Mutating a minibinder against a cold-shock DNA-binding domain protein

The target is a cold-shock DNA-binding domain protein.

Target sequence: MQATVSRYDEASRSGTVLTDTGVEYPFSAGEMAGTPVRSFRTGQRVRIETSGSGAGTVISKIDFITLH

Starting binder sequence: SELDRKLNEIKDLYEELEGYDKRIKALYRIFLNALSKEDAEQAINFKDFAYSFRAIFGKSSDKRIRRILSLISKVEYEFLQ

In silico complex, binder last:
């Protein structure tokens, strides 16, 4: 699914993403599989994958989106 | 400038809406990031903000949100000039 980084703290390498359906998920860049070494930025468009359901839903993957 | 006036109006409307809906708070952070950029970088970041705002609030009937949607379209048009 597509989302936008809504908050990112460089010191903790953690933040939140806001999905295009209006749901905000927390993430930690240091704990994500496939997470780039580079930092995220607020406003960055990303594609995410989630695992689990309901209150147990977590982000399992984040990739940058290249726009055309 | 006319662009600056539109951006400031969006900012003012956001400040009236802050705390009203948690999604507005998240979108406000994205919007403020776009405002902090210049020239082409501002246009790119504003387009990403606009996409997210429309995805979430594109069908809202709130008058303030409808005004933000209108201003977003005008700002994007000015970036194409």
């Amino acid at each position: 699914m597509q989302a936008t980084v809504s908050r990112y703290d460089e010191a903790s390498r953690s933040g939140t993403v806001l999905t295009d359906t209006g749901v905000e998920y927390p993430f930690s860049a240091g704990e994500m599989a496939g997470t780039p070494v580079r930092s995220f930025r607020t406003g960055q468009r990303v594609r995410i994958e989630t695992s689990g359901s309901g209150a147990g839903t977590v982000i399992s993957k984040i990739d940058f989106i290249t726009l055309h | 400038s006319e662009l600056d006036r539109k951006l400031n109006e969006i900012k003012d409307l956001y400040e009236e809406l802050e705390g009203y809906d948690k999604r507005i708070k998240a979108l406000y952070r994205i919007f403020l990031n776009a405002l902090s950029k210049e020239d082409a970088e501002q246009a790119i970041n504003f387009k990403d903000f606009a996409y997210s705002f429309r995805a979430i609030f594109g069908k809202s009937s709130d008058k303030r949100i409808r005004r933000i949607l209108s201003l977003i379209s005008k700002v994007e048009y000015e970036f194409l000039q």

Every structure and outcome here is a computational prediction, and none comes from an assay.

1. What happens with N33R, given that N33 on the binder's second helix rests against target T42 and hydrogen bonds to its backbone? Result: The mutation is predicted to impair binding, so the starting design remains the reference, the best design so far and the parent of the next candidate. Arginine still touches T42 but loses the hydrogen bond, which suggests that the short amide is better placed to reach that backbone.

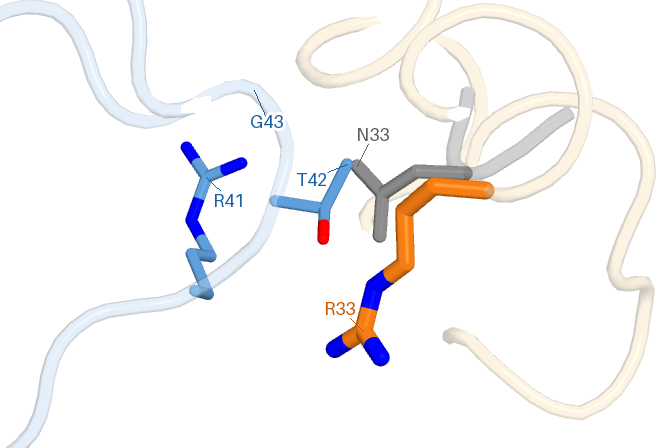
Binder mutation N33R, with the old side chain in gray, the new one in orange and target R41, T42 and G43 in blue. Throughout, dashed lines are the polar contacts of just the one model drawn; the description keeps to bonds found in a majority of the models.

2. Binder A26 lies against target L18, while S52 on the third helix only grazes target T4, L18, D20 and R45. How does a candidate with A26S and S52Q fare? Result: It is strongly disfavored by the calculation, and the reference stands. The binder cannot be placed reliably on the target. A hydroxyl beside the greasy L18 or added bulk at position 52 could be responsible.

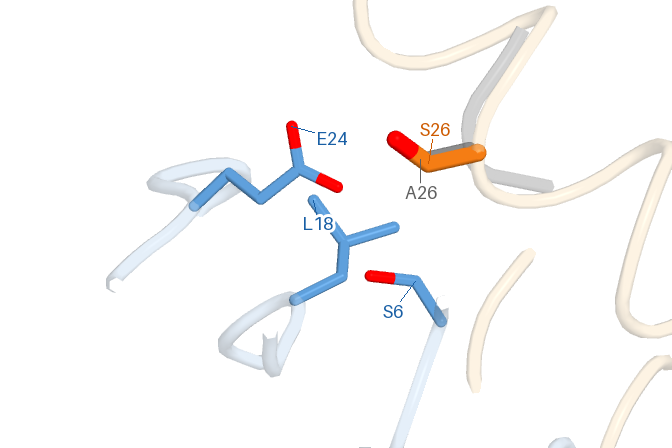
A26S, laid onto the earlier design's pose, with target S6, L18 and E24.

3. Binder N45 hydrogen bonds to target R41, and binder Y51 leans on target D20 and R45. What follows from making N45D and Y51L together on the third helix? Result: The pair is predicted to improve binding, and this candidate becomes the reference. D45 forms a salt bridge with R41, while L51 keeps the R45 contact and gives up D20. Binder K37 also comes close to R41, a like charge. Pairing an acid with arginine plausibly helps, but neither mutation can take the credit alone.

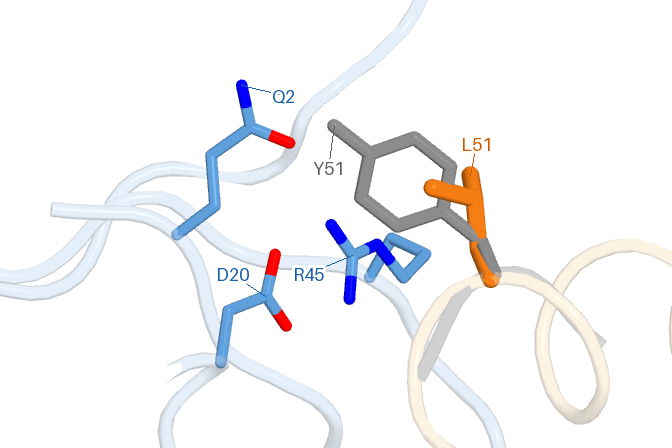
Y51L with target Q2, D20 and R45.

4. What does S52R do, putting a long, charged side chain where serine lightly brushes target T4, L18, D20 and R45? Result: Predicted binding is greatly impaired, and the mutation is dropped. No dependable bound arrangement emerges. Arginine could in principle pair with D20, but it may be too large for the space, and target R45 carries the same charge.

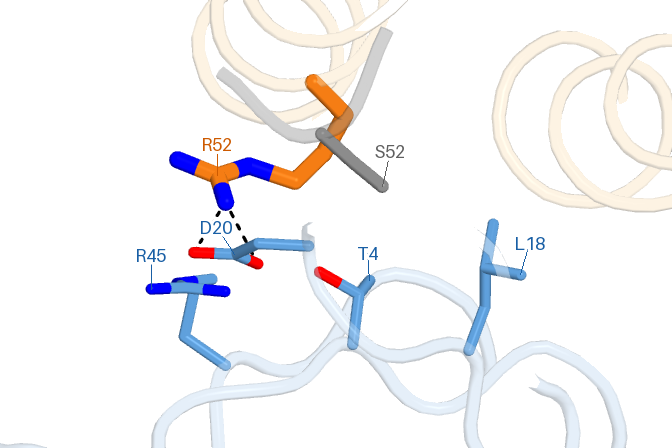
S52R with target T4, L18, D20 and R45.

5. Binder I30, on the second helix, sits against the target's strand residues T4 and S6. What is the effect of I30Y? Result: The calculation heavily disfavors it, so isoleucine stays. The binder's placement becomes uncertain, perhaps because a tyrosine ring cannot fit where the helix lies close to the strand.

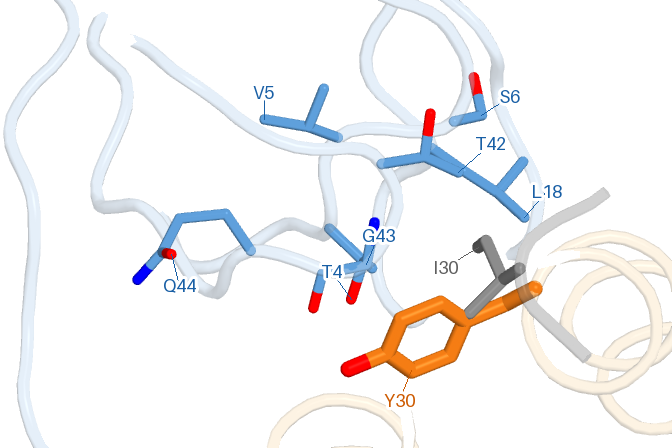
I30Y with target residues including T4, S6, L18 and T42.

6. Binder D45 pairs with target R41, and binder I56 contacts target L18 and G22. How do D45E and I56F act together? Result: They are predicted to impair binding severely, and neither is kept. There is no trustworthy complex to inspect. The longer acid might misalign the salt bridge, or the aromatic ring might crowd the surface around G22.

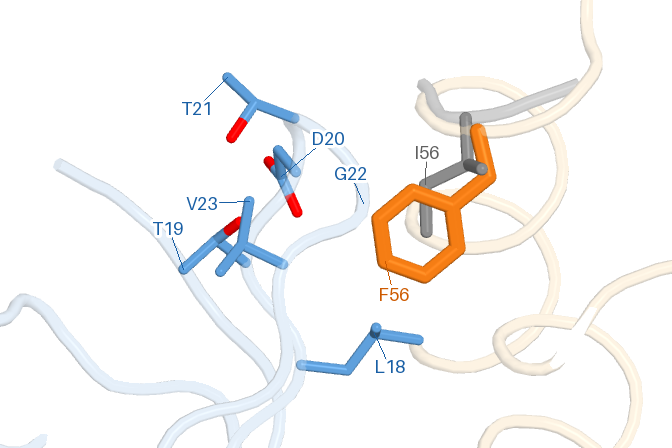
I56F, laid onto the earlier design's pose, with target L18 through V23.

7. Binder D48, on the third helix, lies against target R45. What comes of D48S, which trades the acid for a small hydroxyl side chain? Result: This candidate is favored by the calculation and becomes the reference. S48 retains the R45 contact and adds a hydrogen bond to the backbone of target G43, while binder K47 gains contact with target L67. The aspartate makes no salt bridge with R45 in the model, so its charge may be worth less than a well-placed hydrogen bond.

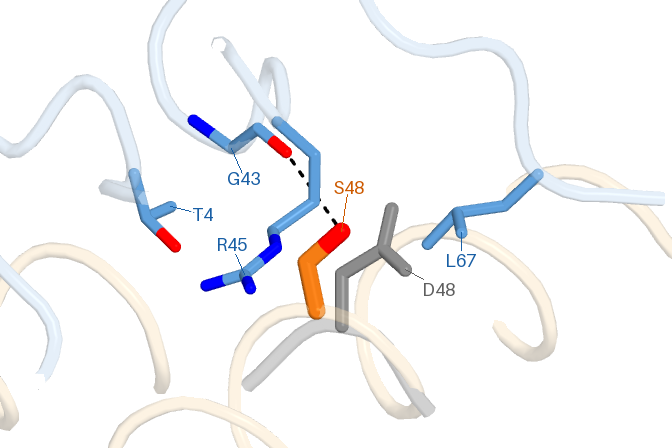
D48S with target T4, G43, R45 and L67.

8. S61 sits in a binder loop and has no consistent contact with the target. What does S61N bring? Result: Predicted binding is essentially unchanged, and the reference keeps serine. Asparagine finds no lasting partner either, as might be expected away from the interface.

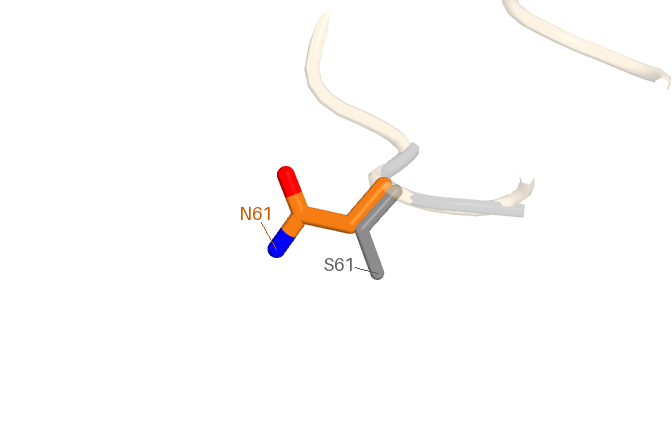
S61N, with no target residue close enough to be drawn.

9. Y14 sits on the binder's first helix and has no consistent contact with the target. What does Y14L bring? Result: It is predicted to improve binding greatly and joins the reference. L14 also stays off the target, yet binder A26 gains contact with target E24, and binder I56 with target D20. Leucine may change how the helices settle together, although no contact of its own explains the gain.

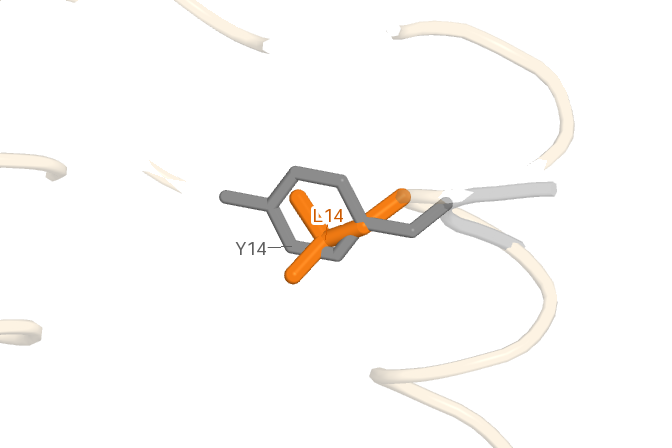
Y14L, with no target residue close enough to be drawn.

10. Binder K47 now rests on target L67 and hydrogen bonds to the backbone of target H68. How does K47R, which keeps the positive charge, compare? Result: The calculation rates the two about equally, and lysine is retained. Arginine keeps the L67 contact without the hydrogen bond, and binder A26 loses touch with target E24. Those two interactions seem to matter little here, or their loss is offset.

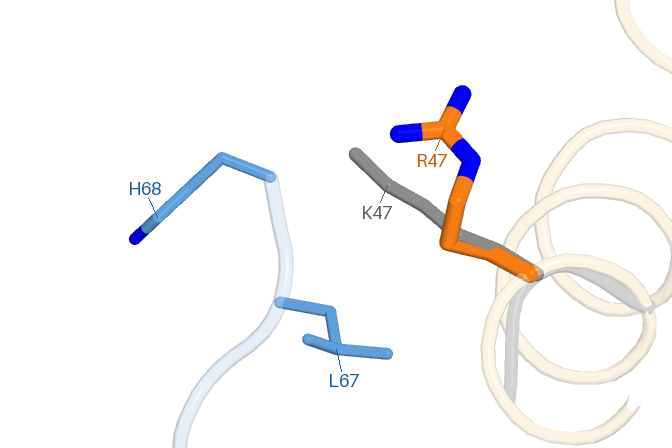
K47R with target L67 and H68.

11. On the second helix, binder R29 lies along target R7 and forms a salt bridge with target E24. What happens with R29K? Result: Binding is predicted to stay about the same, and the reference is unchanged. Lysine loses both interactions and only skims target S6 and T42. The salt bridge may contribute little overall, as is common when water competes for the charges.

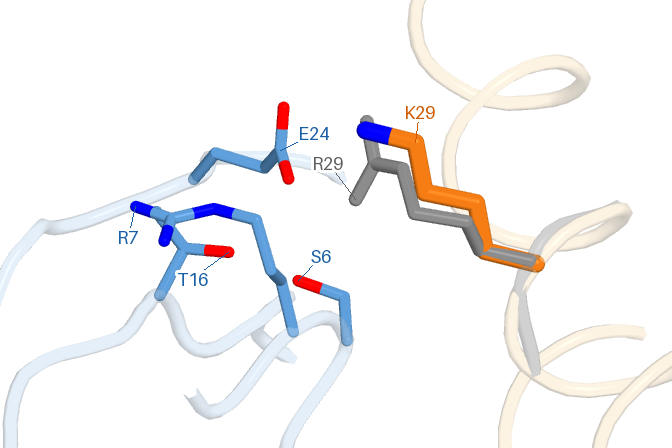
R29K with target S6, R7, T16 and E24.

12. How does S52H fare, placing a ring where the binder's serine only just reaches target T4, L18, D20 and R45? Result: The candidate is strongly disfavored by the calculation and is set aside. As with glutamine and arginine at this position, no reliable complex is predicted. These side chains differ in charge and shape but are all larger than serine, which points to limited room.

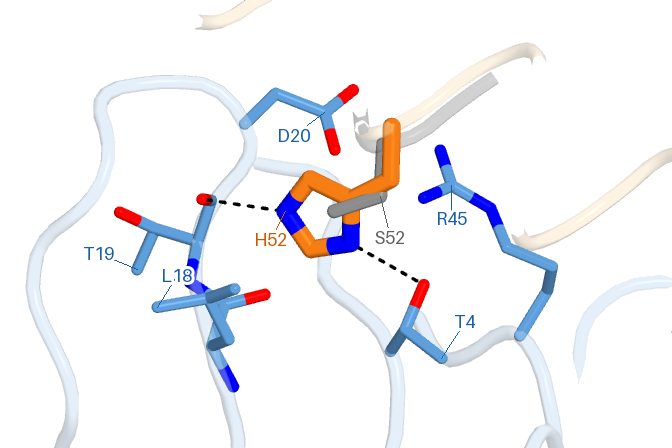
S52H with target T4, L18, T19, D20 and R45.

13. Binder R23 touches target G22, and binder D45 holds the salt bridge to target R41. What do R23H and D45Y do in combination? Result: A large loss of binding is predicted, and both are discarded. The binder has no well-defined position on the target. Tyrosine cannot supply the acid's charge, and histidine lacks arginine's reach, so either could contribute.

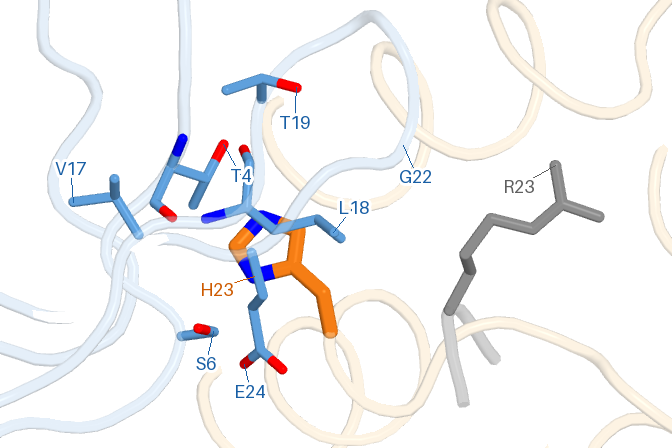
R23H, laid onto the earlier design's pose, with target residues including L18, G22 and E24.

14. What about S52L, which offers a hydrophobic side chain in place of serine's faint contacts with target T4, L18, D20 and R45? Result: It is predicted to impair binding sharply, so serine remains. Leucine does press against T4, L18 and D20, but binder A26 loses target L18 and E24, and binder L27 loses L18 too. The added bulk appears to gain its own contacts at the expense of the second helix.

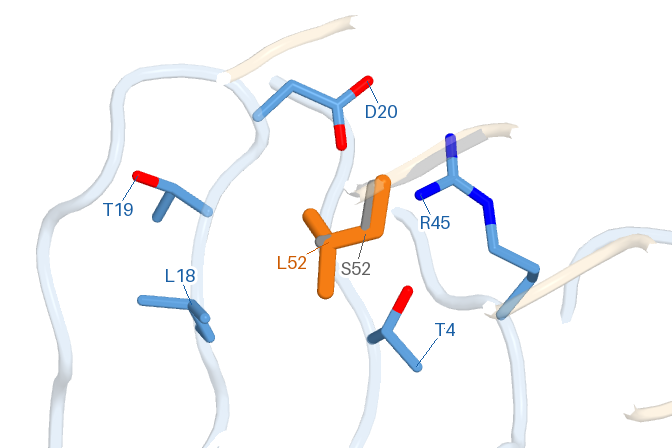
S52L with target T4, L18, T19, D20 and R45.

15. Binder D45 pairs with target R41, while binder I56 covers target L18, D20 and G22. Where do D45S and I56L lead? Result: The calculation strongly disfavors the pair, and the reference holds. L56 keeps those neighbors and adds target T21, but S45 has no stable contact, and binder L51 loses target R45. The missing salt bridge is a plausible cause, though leucine's different branching cannot be ruled out.

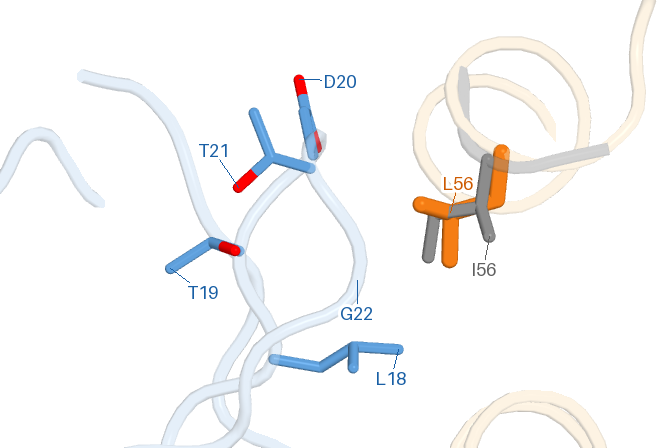
I56L with target L18, T19, D20, T21 and G22.

16. Binder L51, within the third helix, nestles against target R45 and L67. What is the consequence of L51P? Result: Predicted binding is far weaker, and leucine is kept. Proline makes no lasting target contact, and binder K47 also parts from L67. Proline lacks the backbone NH that a helix needs for hydrogen bonding, so it probably distorts the helix as well as removing leucine's contacts.

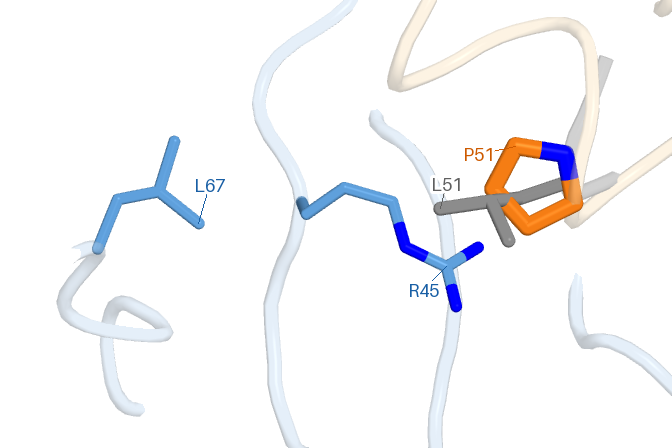
L51P with target R45 and L67.

17. Binder N33 hydrogen bonds to the backbone of target T42, and binder K47 to that of target H68 while touching L67. How do the nonpolar replacements N33I and K47M perform? Result: Together they are predicted to impair binding and are not carried forward. I33 still touches T42, M47 merely brushes H68, and both hydrogen bonds disappear, as does the contact of binder A26 with target E24. The outcome echoes N33R and fits a useful hydrogen bond at position 33, but K47M may share the cost.

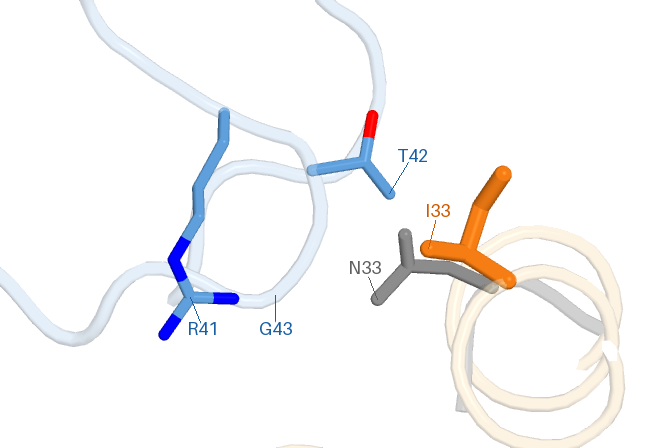
N33I with target R41, T42 and G43.

18. What does I56Y do, setting a large aromatic side chain where the binder's isoleucine meets target L18, D20 and G22? Result: It is heavily disfavored by the calculation, and isoleucine stays. Tyrosine contacts target T4, L18, T19 and D20, hydrogen bonding to T4 and to the backbones of L18 and T19. The binder shifts, however: its R23 gains target L18, its I30 trades target T4 for T42 and G43, and its A26 and L27 lose target E24 and L18, respectively. Making room for the ring seems to cost more across the interface than the new hydrogen bonds repay.

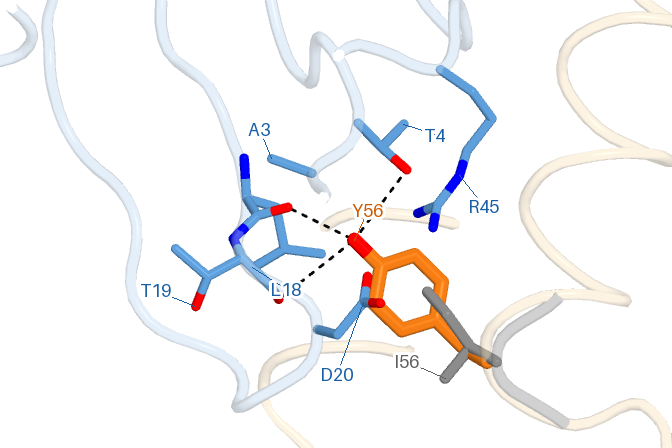
I56Y, with the old binder laid onto the new pose, and target residues including T4, L18, T19 and D20.

The best design overall is candidate 9, which carries Y14L, N45D, D48S and Y51L. It is predicted to bind far better than the starting design, and its interface is modelled with confidence.

Final binder sequence: SELDRKLNEIKDLLEELEGYDKRIKALYRIFLNALSKEDAEQAIDFKSFALSFRAIFGKSSDKRIRRILSLISKVEYEFLQ

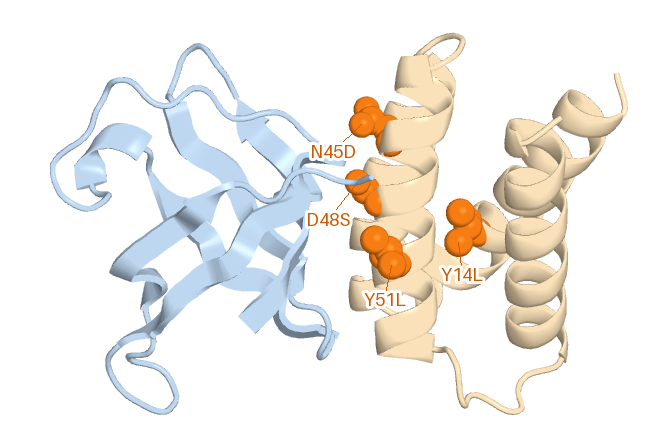
The whole final complex, with the target in pale blue, the binder in pale orange and the side chains that differ from the start as orange spheres.

What, then, does this target want from a binder? The predictions favor two helices lying closely against it, with compact nonpolar side chains at the center. Binder A26, L27 and I56 gather around target L18, and binder I30 covers target T4 and S6. Nearby, binder R23 meets target G22, A55 meets target D20, and L51 meets target R45 and L67.

Around that center, the predictions favor short polar side chains with specific partners: asparagine at 33 for the backbone of target T42, serine at 48 for the backbone of target G43, and aspartate at 45 for target R41, although position 45 is never changed alone. Lysine and arginine serve about equally at binder positions 29 and 47. Away from the interface, leucine is strongly favored over tyrosine at 14, apparently through an indirect effect.

The predictions argue against enlarging binder S52, putting tyrosine at 30 or 56, placing proline at 51, or giving up the hydrogen bond at 33. Above all, they favor preserving the fit of both helices over adding contacts through one bulky side chain.